# Side-chain chemistry at the interface between a minibinder and a Bacillales nuclease domain

A surface that mixes lysine and arginine with aromatic rings, exposed backbone and scattered acids poses a twofold chemical problem. A binder must pair with flexible, well-hydrated charges while fitting closely against the less polar patches between them. The surface considered here belongs to a Phage-Barnase-EndoU-ColicinE5/D-RelE like nuclease 3 domain-containing protein from Bacillales, and its partner is a 79-residue minibinder.

Target sequence, possibly one domain of the protein: MTNIVINPYSKESQLVGIVPKAICDYYSIKCSSYEVYMAPGMVKHLKKRKHWDDFLKYYQDIPRSIANPDYAGQNPKELNTVELYKVMKDRVLIAIKMNPETGLFLGSFYILDNGEKKIEGRLRTGRIYPFSYFLTK

Starting binder sequence: SLLARERREFERVHEAGRARLDRQLDEAPDNGVPDDVDDDDEAARGLAGRKSAYDRVFDAYNALEYRRFQMRKLFAALQ

All structures and effects on binding described here come from a predictive model, and none from a laboratory experiment.

In the starting design, the binder's first helix meets target Lys44, and an acidic loop runs past target Arg49, Lys118 and Arg127. The third helix stretches from target His45 across Phe105 to Tyr37. Each variant makes one replacement in the running best, initially the starting design, and is compared with it.

## The acidic loop and the second and third helices

Asp39Trp leaves predicted binding about the same. In the binder's loop, the aspartate forms a salt bridge with target Arg127, which the tryptophan only grazes. Binder Asp35 also loses its hydrogen bonds to target Ser108 and Tyr110, so the loop appears to tolerate some disturbance. Asp39 stays.

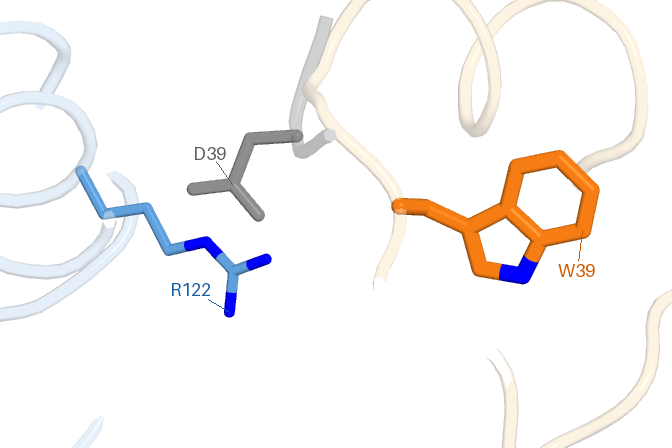
Asp39Trp near target Arg122, with the old binder laid onto the new pose, the old side chain in gray, the new in orange and the target in blue. The close-ups each come from a single predicted structure, whose polar contacts are dashed; the text goes by what most predictions agree on, which may be fewer bonds.

Glu65Arg underperforms the running best in silico and is dropped. The glutamate, on the third helix, rests against target Ala39 and Pro40, whereas the arginine variant cannot be placed reliably. A longer, positive side chain may suit this spot poorly, but there are no dependable new contacts to confirm that.

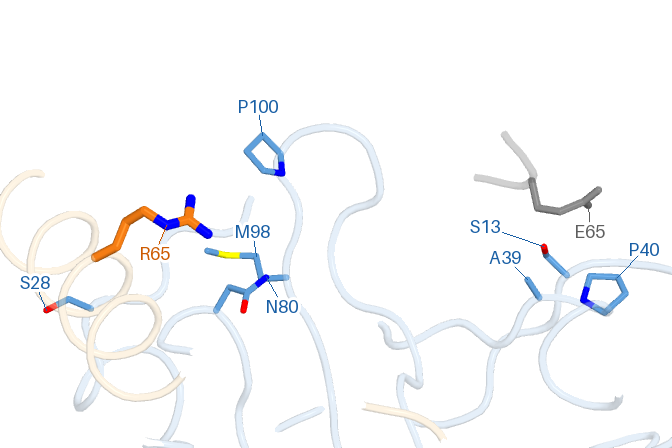
Glu65Arg laid onto the earlier design's pose, with target residues including Ser13, Ala39 and Pro40.

By the score, Tyr66Phe is level with the running best. This third-helix tyrosine lies against target Glu101, Thr102 and Gly103; without its hydroxyl, the ring meets target Tyr37 and Thr102. Binder Asp22 loses a backbone hydrogen bond to target Lys44. The hydroxyl seems dispensable, though tyrosine is retained.

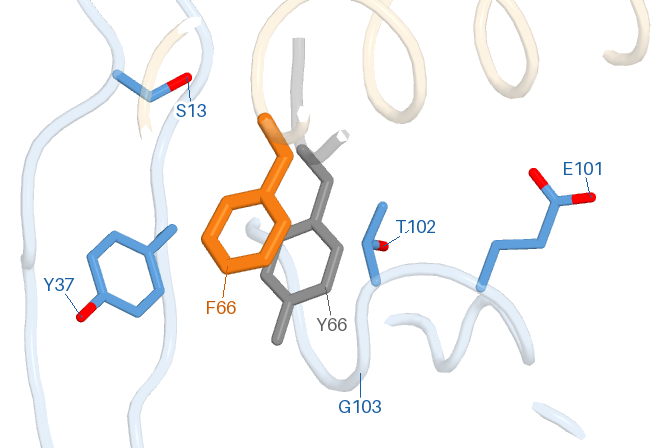
Tyr66Phe beside target Tyr37, Glu101, Thr102 and Gly103.

Glu42Gln, in the second helix, makes no appreciable computed difference and is not kept. Neither side chain holds a steady contact with the target, which may be why removing the charge matters little. Binder Asp36 gains a backbone hydrogen bond to target Lys118, while binder Asp39 stops packing against target Arg127.

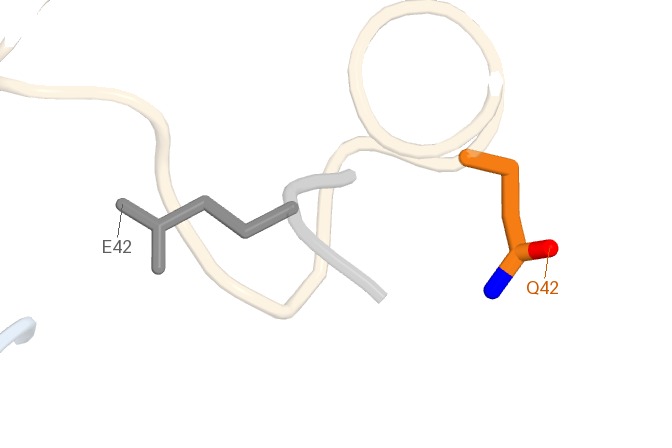
Glu42Gln, with the old binder laid onto the new pose and no target residue near enough to draw.

Asp39Gln performs on a par with the running best in silico. The neutral amide gives up the salt bridge to target Arg127 and only brushes that residue and Asn75. Aspartate remains, although both replacements at this position suggest that its ion pair contributes little.

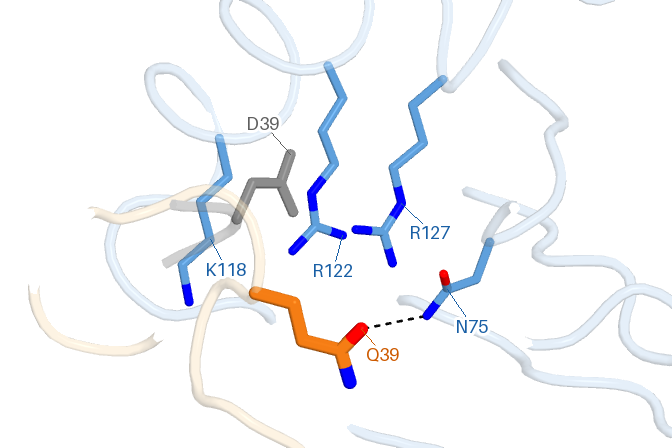
Asp39Gln among target Asn75, Lys118, Arg122 and Arg127.

Glu65Val is predicted to impair binding. The glutamate's packing against target Ala39 and Pro40 again gives way to an uncertain arrangement. Since a short hydrophobe and a long cation both fall behind, the position may favor glutamate's combination of reach and negative charge. Glu65 is kept.

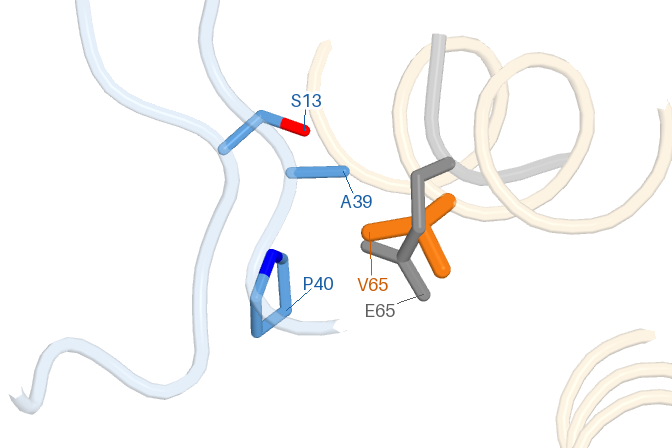
Glu65Val with target Ser13, Ala39 and Pro40.

Enlarging a third-helix ring through Phe69Trp has no clear effect on modelled binding. Both rings lie against target Tyr37, and the indole finds no further partner for its extra surface. The running best is unchanged.

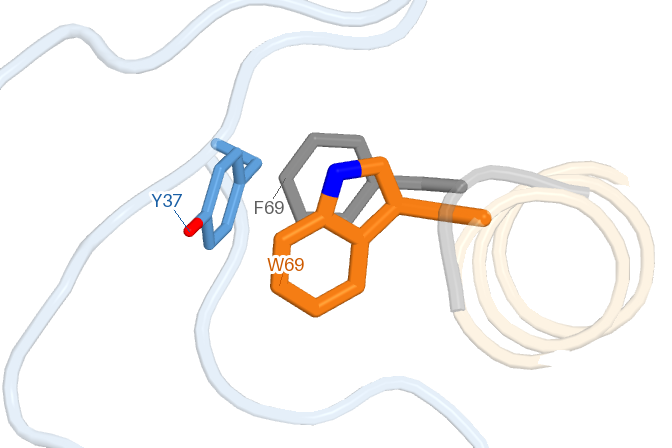
Phe69Trp next to target Tyr37.

Asn62Gly is equivalent by the score and is not adopted. The third-helix asparagine leans on target Phe105, which glycine scarcely reaches. Binder Phe58 and Asp35 gain packing against target Gly107 and His51 respectively, while binder Asp22 loses its backbone hydrogen bond to target Lys44. These small shifts may offset one another.

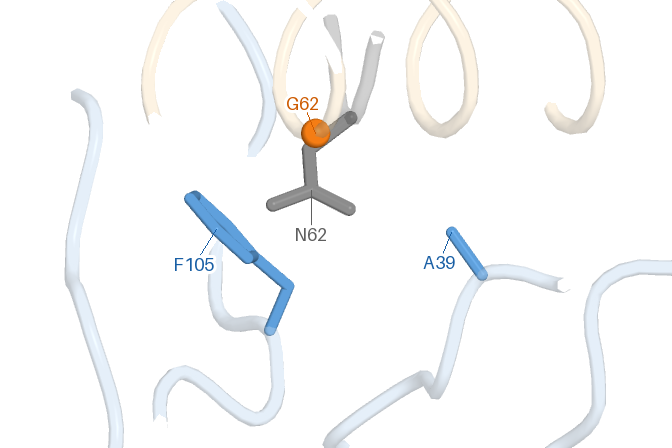
Asn62Gly with target Ala39 and Phe105.

Glu42Asp leaves the prediction essentially where it was. The shorter acid, like the glutamate, has no persistent target partner, and binder Asp39 again loses its packing against target Arg127. Neither length nor charge appears important in the replacements tried here, and Glu42 stays.

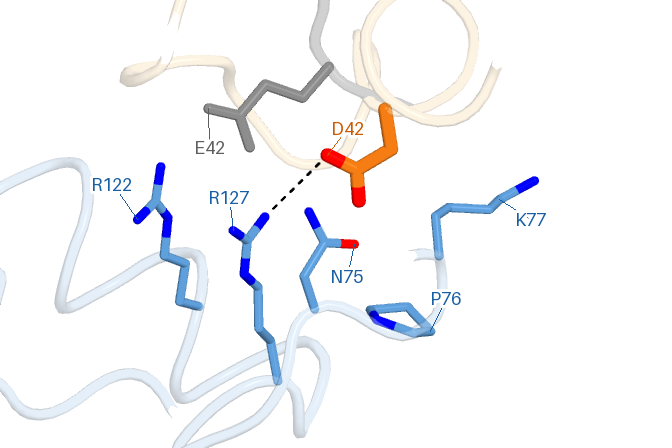
Glu42Asp with target Asn75, Pro76, Lys77, Arg122 and Arg127.

Arg68His matches the running best in silico. Neither residue at this third-helix position engages the target steadily, and a new backbone hydrogen bond between binder Asp36 and target Lys118 brings no evident benefit. Arginine is retained.

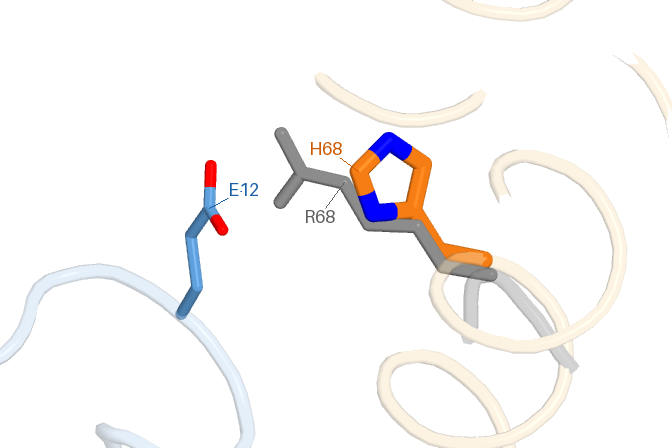
Arg68His near target Glu12.

## Around target His45, Lys48 and Arg49

Tyr54His outperforms the starting design in silico by a wide margin and becomes the running best. On the third helix, tyrosine hydrogen-bonds to target His45 and lies against His45, Lys48 and Arg49. Histidine preserves the hydrogen bond and the packing with His45 and Lys48, but no longer presses on Arg49.

The binder's first helix also engages more fully. Its Arg18 hydrogen-bonds to the backbone of target Lys11, its Leu25 settles against target Gly41, and its Asp26 gains a backbone hydrogen bond to target Lys48. Packing lapses between binder Asp39 and target Arg127, and between binder Glu65 and target Ala39. A plausible reading is that the smaller ring keeps the polar contact while letting the surrounding structure seat better.

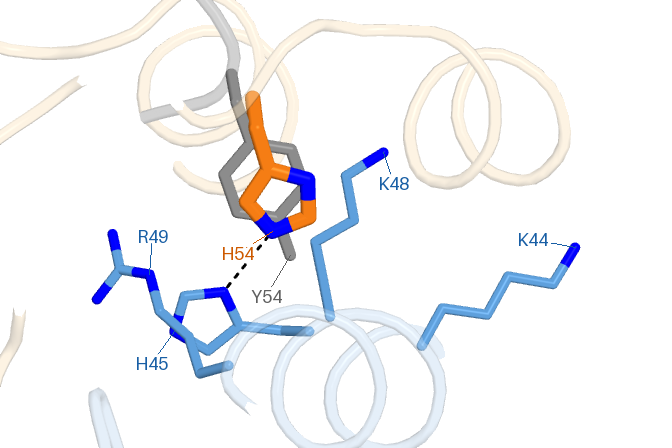
Tyr54His with target Lys44, His45, Lys48 and Arg49.

Made with His54 in place, Asp35Ser is neutral for predicted binding. The loop aspartate pairs with target Arg49 and hydrogen-bonds to His51, Ser108 and, through backbone, Tyr110, whereas serine makes only glancing contacts. Binder Asp36, however, takes over the bonds to Arg49 and Ser108, which probably cushions the loss. Asp35 is kept.

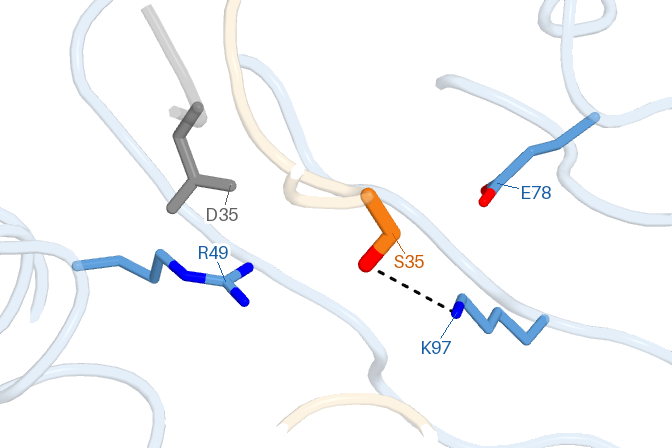
Asp35Ser with target Arg49, Glu78 and Lys97, the old binder laid onto the new pose.

Ala28Ile is far inferior by the score and is discarded. Both loop residues make the same backbone hydrogen bond to target Lys48. Elsewhere, binder Leu25 gains a backbone hydrogen bond to that lysine, binder Asp38 pairs with target Arg122, and binder Asp36 parts from target Asp113. These contacts do not explain so large a decline; the bulky, branched side chain may strain the loop.

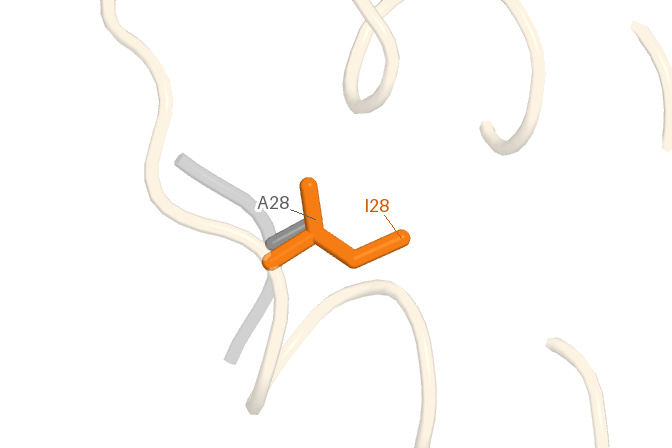
Ala28Ile, with no target residue close enough to be shown.

His54Phe is predicted to impair binding severely, so histidine stays. Phenylalanine lies against target Lys44, His45 and Lys48 but cannot reproduce histidine's hydrogen bond to His45. Binder Leu25 loses its packing against target Gly41, and binder Asp26 its backbone hydrogen bond to target Lys48. Tyrosine can make the bond to His45 yet also trails histidine, suggesting that both compactness and polarity matter.

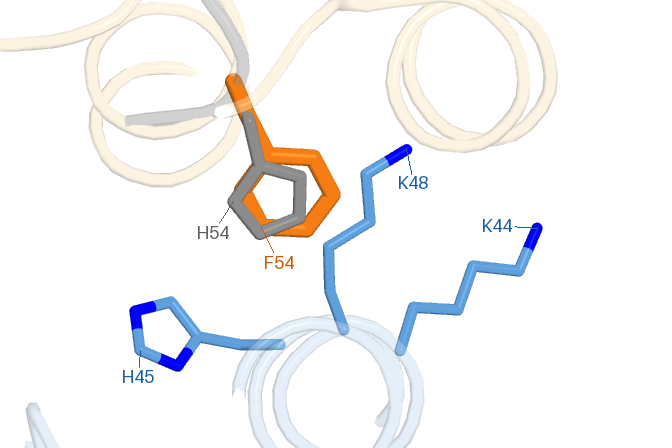
His54Phe beside target Lys44, His45 and Lys48.

## The patch at target Tyr37

Phe69Ile is superior by the score and joins His54 in the running best. In the His54 design, phenylalanine only skims target Tyr37, whereas isoleucine fits against both Tyr37 and Ser13. Binder Lys73 gains a salt bridge to target Glu35, and binder Leu25 and Asp36 gain backbone hydrogen bonds to target Lys48 and Tyr110 respectively, although Leu25 leaves target Lys44. A smaller aliphatic group may nestle against the tyrosine more readily than a rigid ring does.

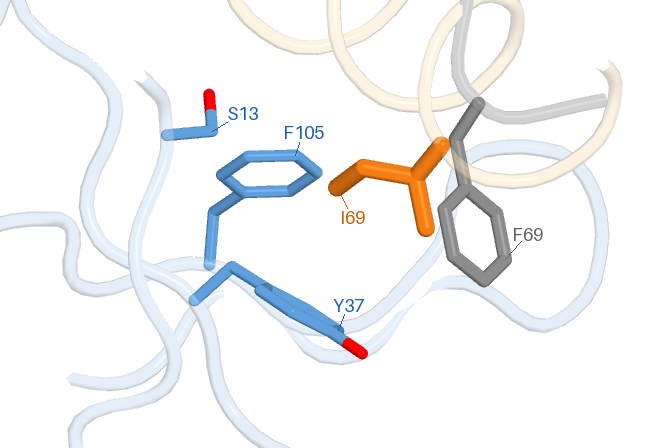
Phe69Ile with target Ser13, Tyr37 and Phe105.

Ile69Leu performs much like the new running best in silico, and isoleucine remains. Leucine keeps the contact with target Tyr37 but not Ser13, and the salt bridges from binder Arg68 and Lys73 to target Glu12 and Glu35 disappear. Aliphatic packing against Tyr37 therefore seems more important than those neighboring contacts.

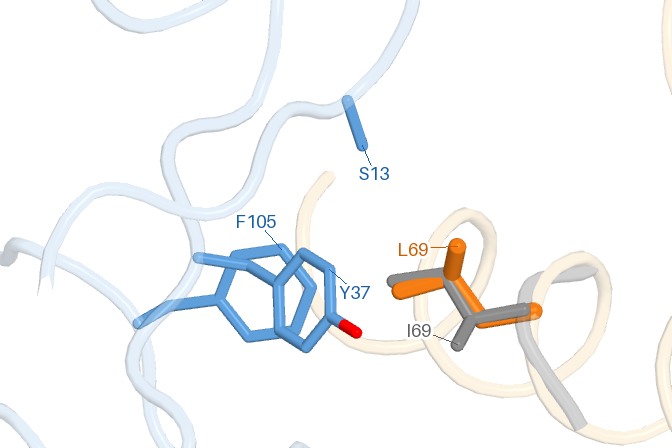
Ile69Leu with target Ser13, Tyr37 and Phe105.

## The loop beside target Arg49 and Tyr110

Lengthening the binder's acid through Asp35Glu produces no clear change in predicted binding. Glutamate preserves the salt bridge to target Arg49, the hydrogen bonds to His51 and Ser108, and the packing against Tyr110. The loop apparently absorbs the extra methylene, and the replacement is not carried forward.

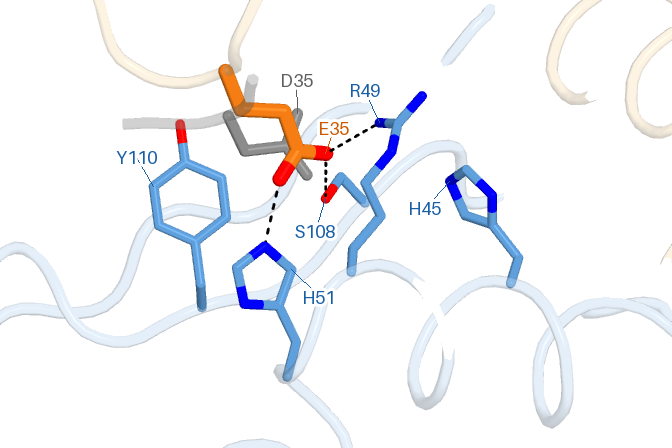
Asp35Glu among target His45, Arg49, His51, Ser108 and Tyr110.

Val33His is comparable to the running best by the score and is not adopted. Either loop residue makes only slight contact with target Arg49. Binder Asp35 gains packing against that arginine, and binder Asp36 exchanges a backbone hydrogen bond to target Tyr110 for a side-chain one. Position 33 appears peripheral.

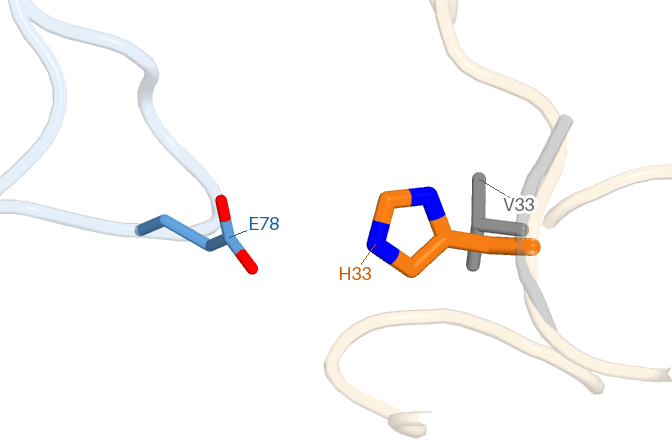
Val33His with target Glu78.

## The interface as a whole

The best design overall is Tyr54His/Phe69Ile, which far outperforms the starting design in silico and has a confidently predicted interface.

Its sequence: SLLARERREFERVHEAGRARLDRQLDEAPDNGVPDDVDDDDEAARGLAGRKSAHDRVFDAYNALEYRRIQMRKLFAALQ

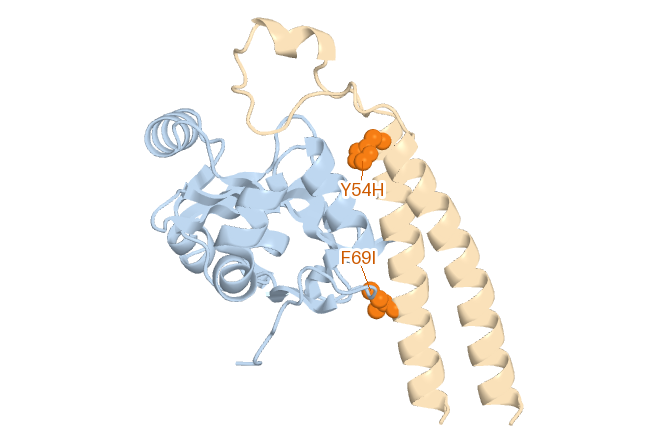
The whole complex, with the target in pale blue, the binder in pale orange and the Tyr54His/Phe69Ile side chains as orange spheres.

The predictions favor a compact, hydrogen-bonding histidine at binder position 54, facing target His45, and isoleucine or leucine at position 69, against target Tyr37. Between them they favor Glu65, which in this design hydrogen-bonds to target Ser13 and lies against Ala39 and Phe105. Binder Phe58, Tyr61 and Tyr66 supply aromatic packing, although only position 66 is varied, and it accepts phenylalanine.

Around this helix, binder acids meet the target's basic residues: Asp22 and Asp26 pair with target Lys44, Asp30, Asp35 and Asp55 with target Arg49, Asp36 with target Lys118, and Asp59 with target Lys97. Most of these are untested, but position 39 can lose its charge, as can position 35 when its neighbor steps in. The predictions argue against tyrosine or phenylalanine at 54, aromatic bulk at 69, arginine or valine at 65, and isoleucine in place of the small alanine at 28.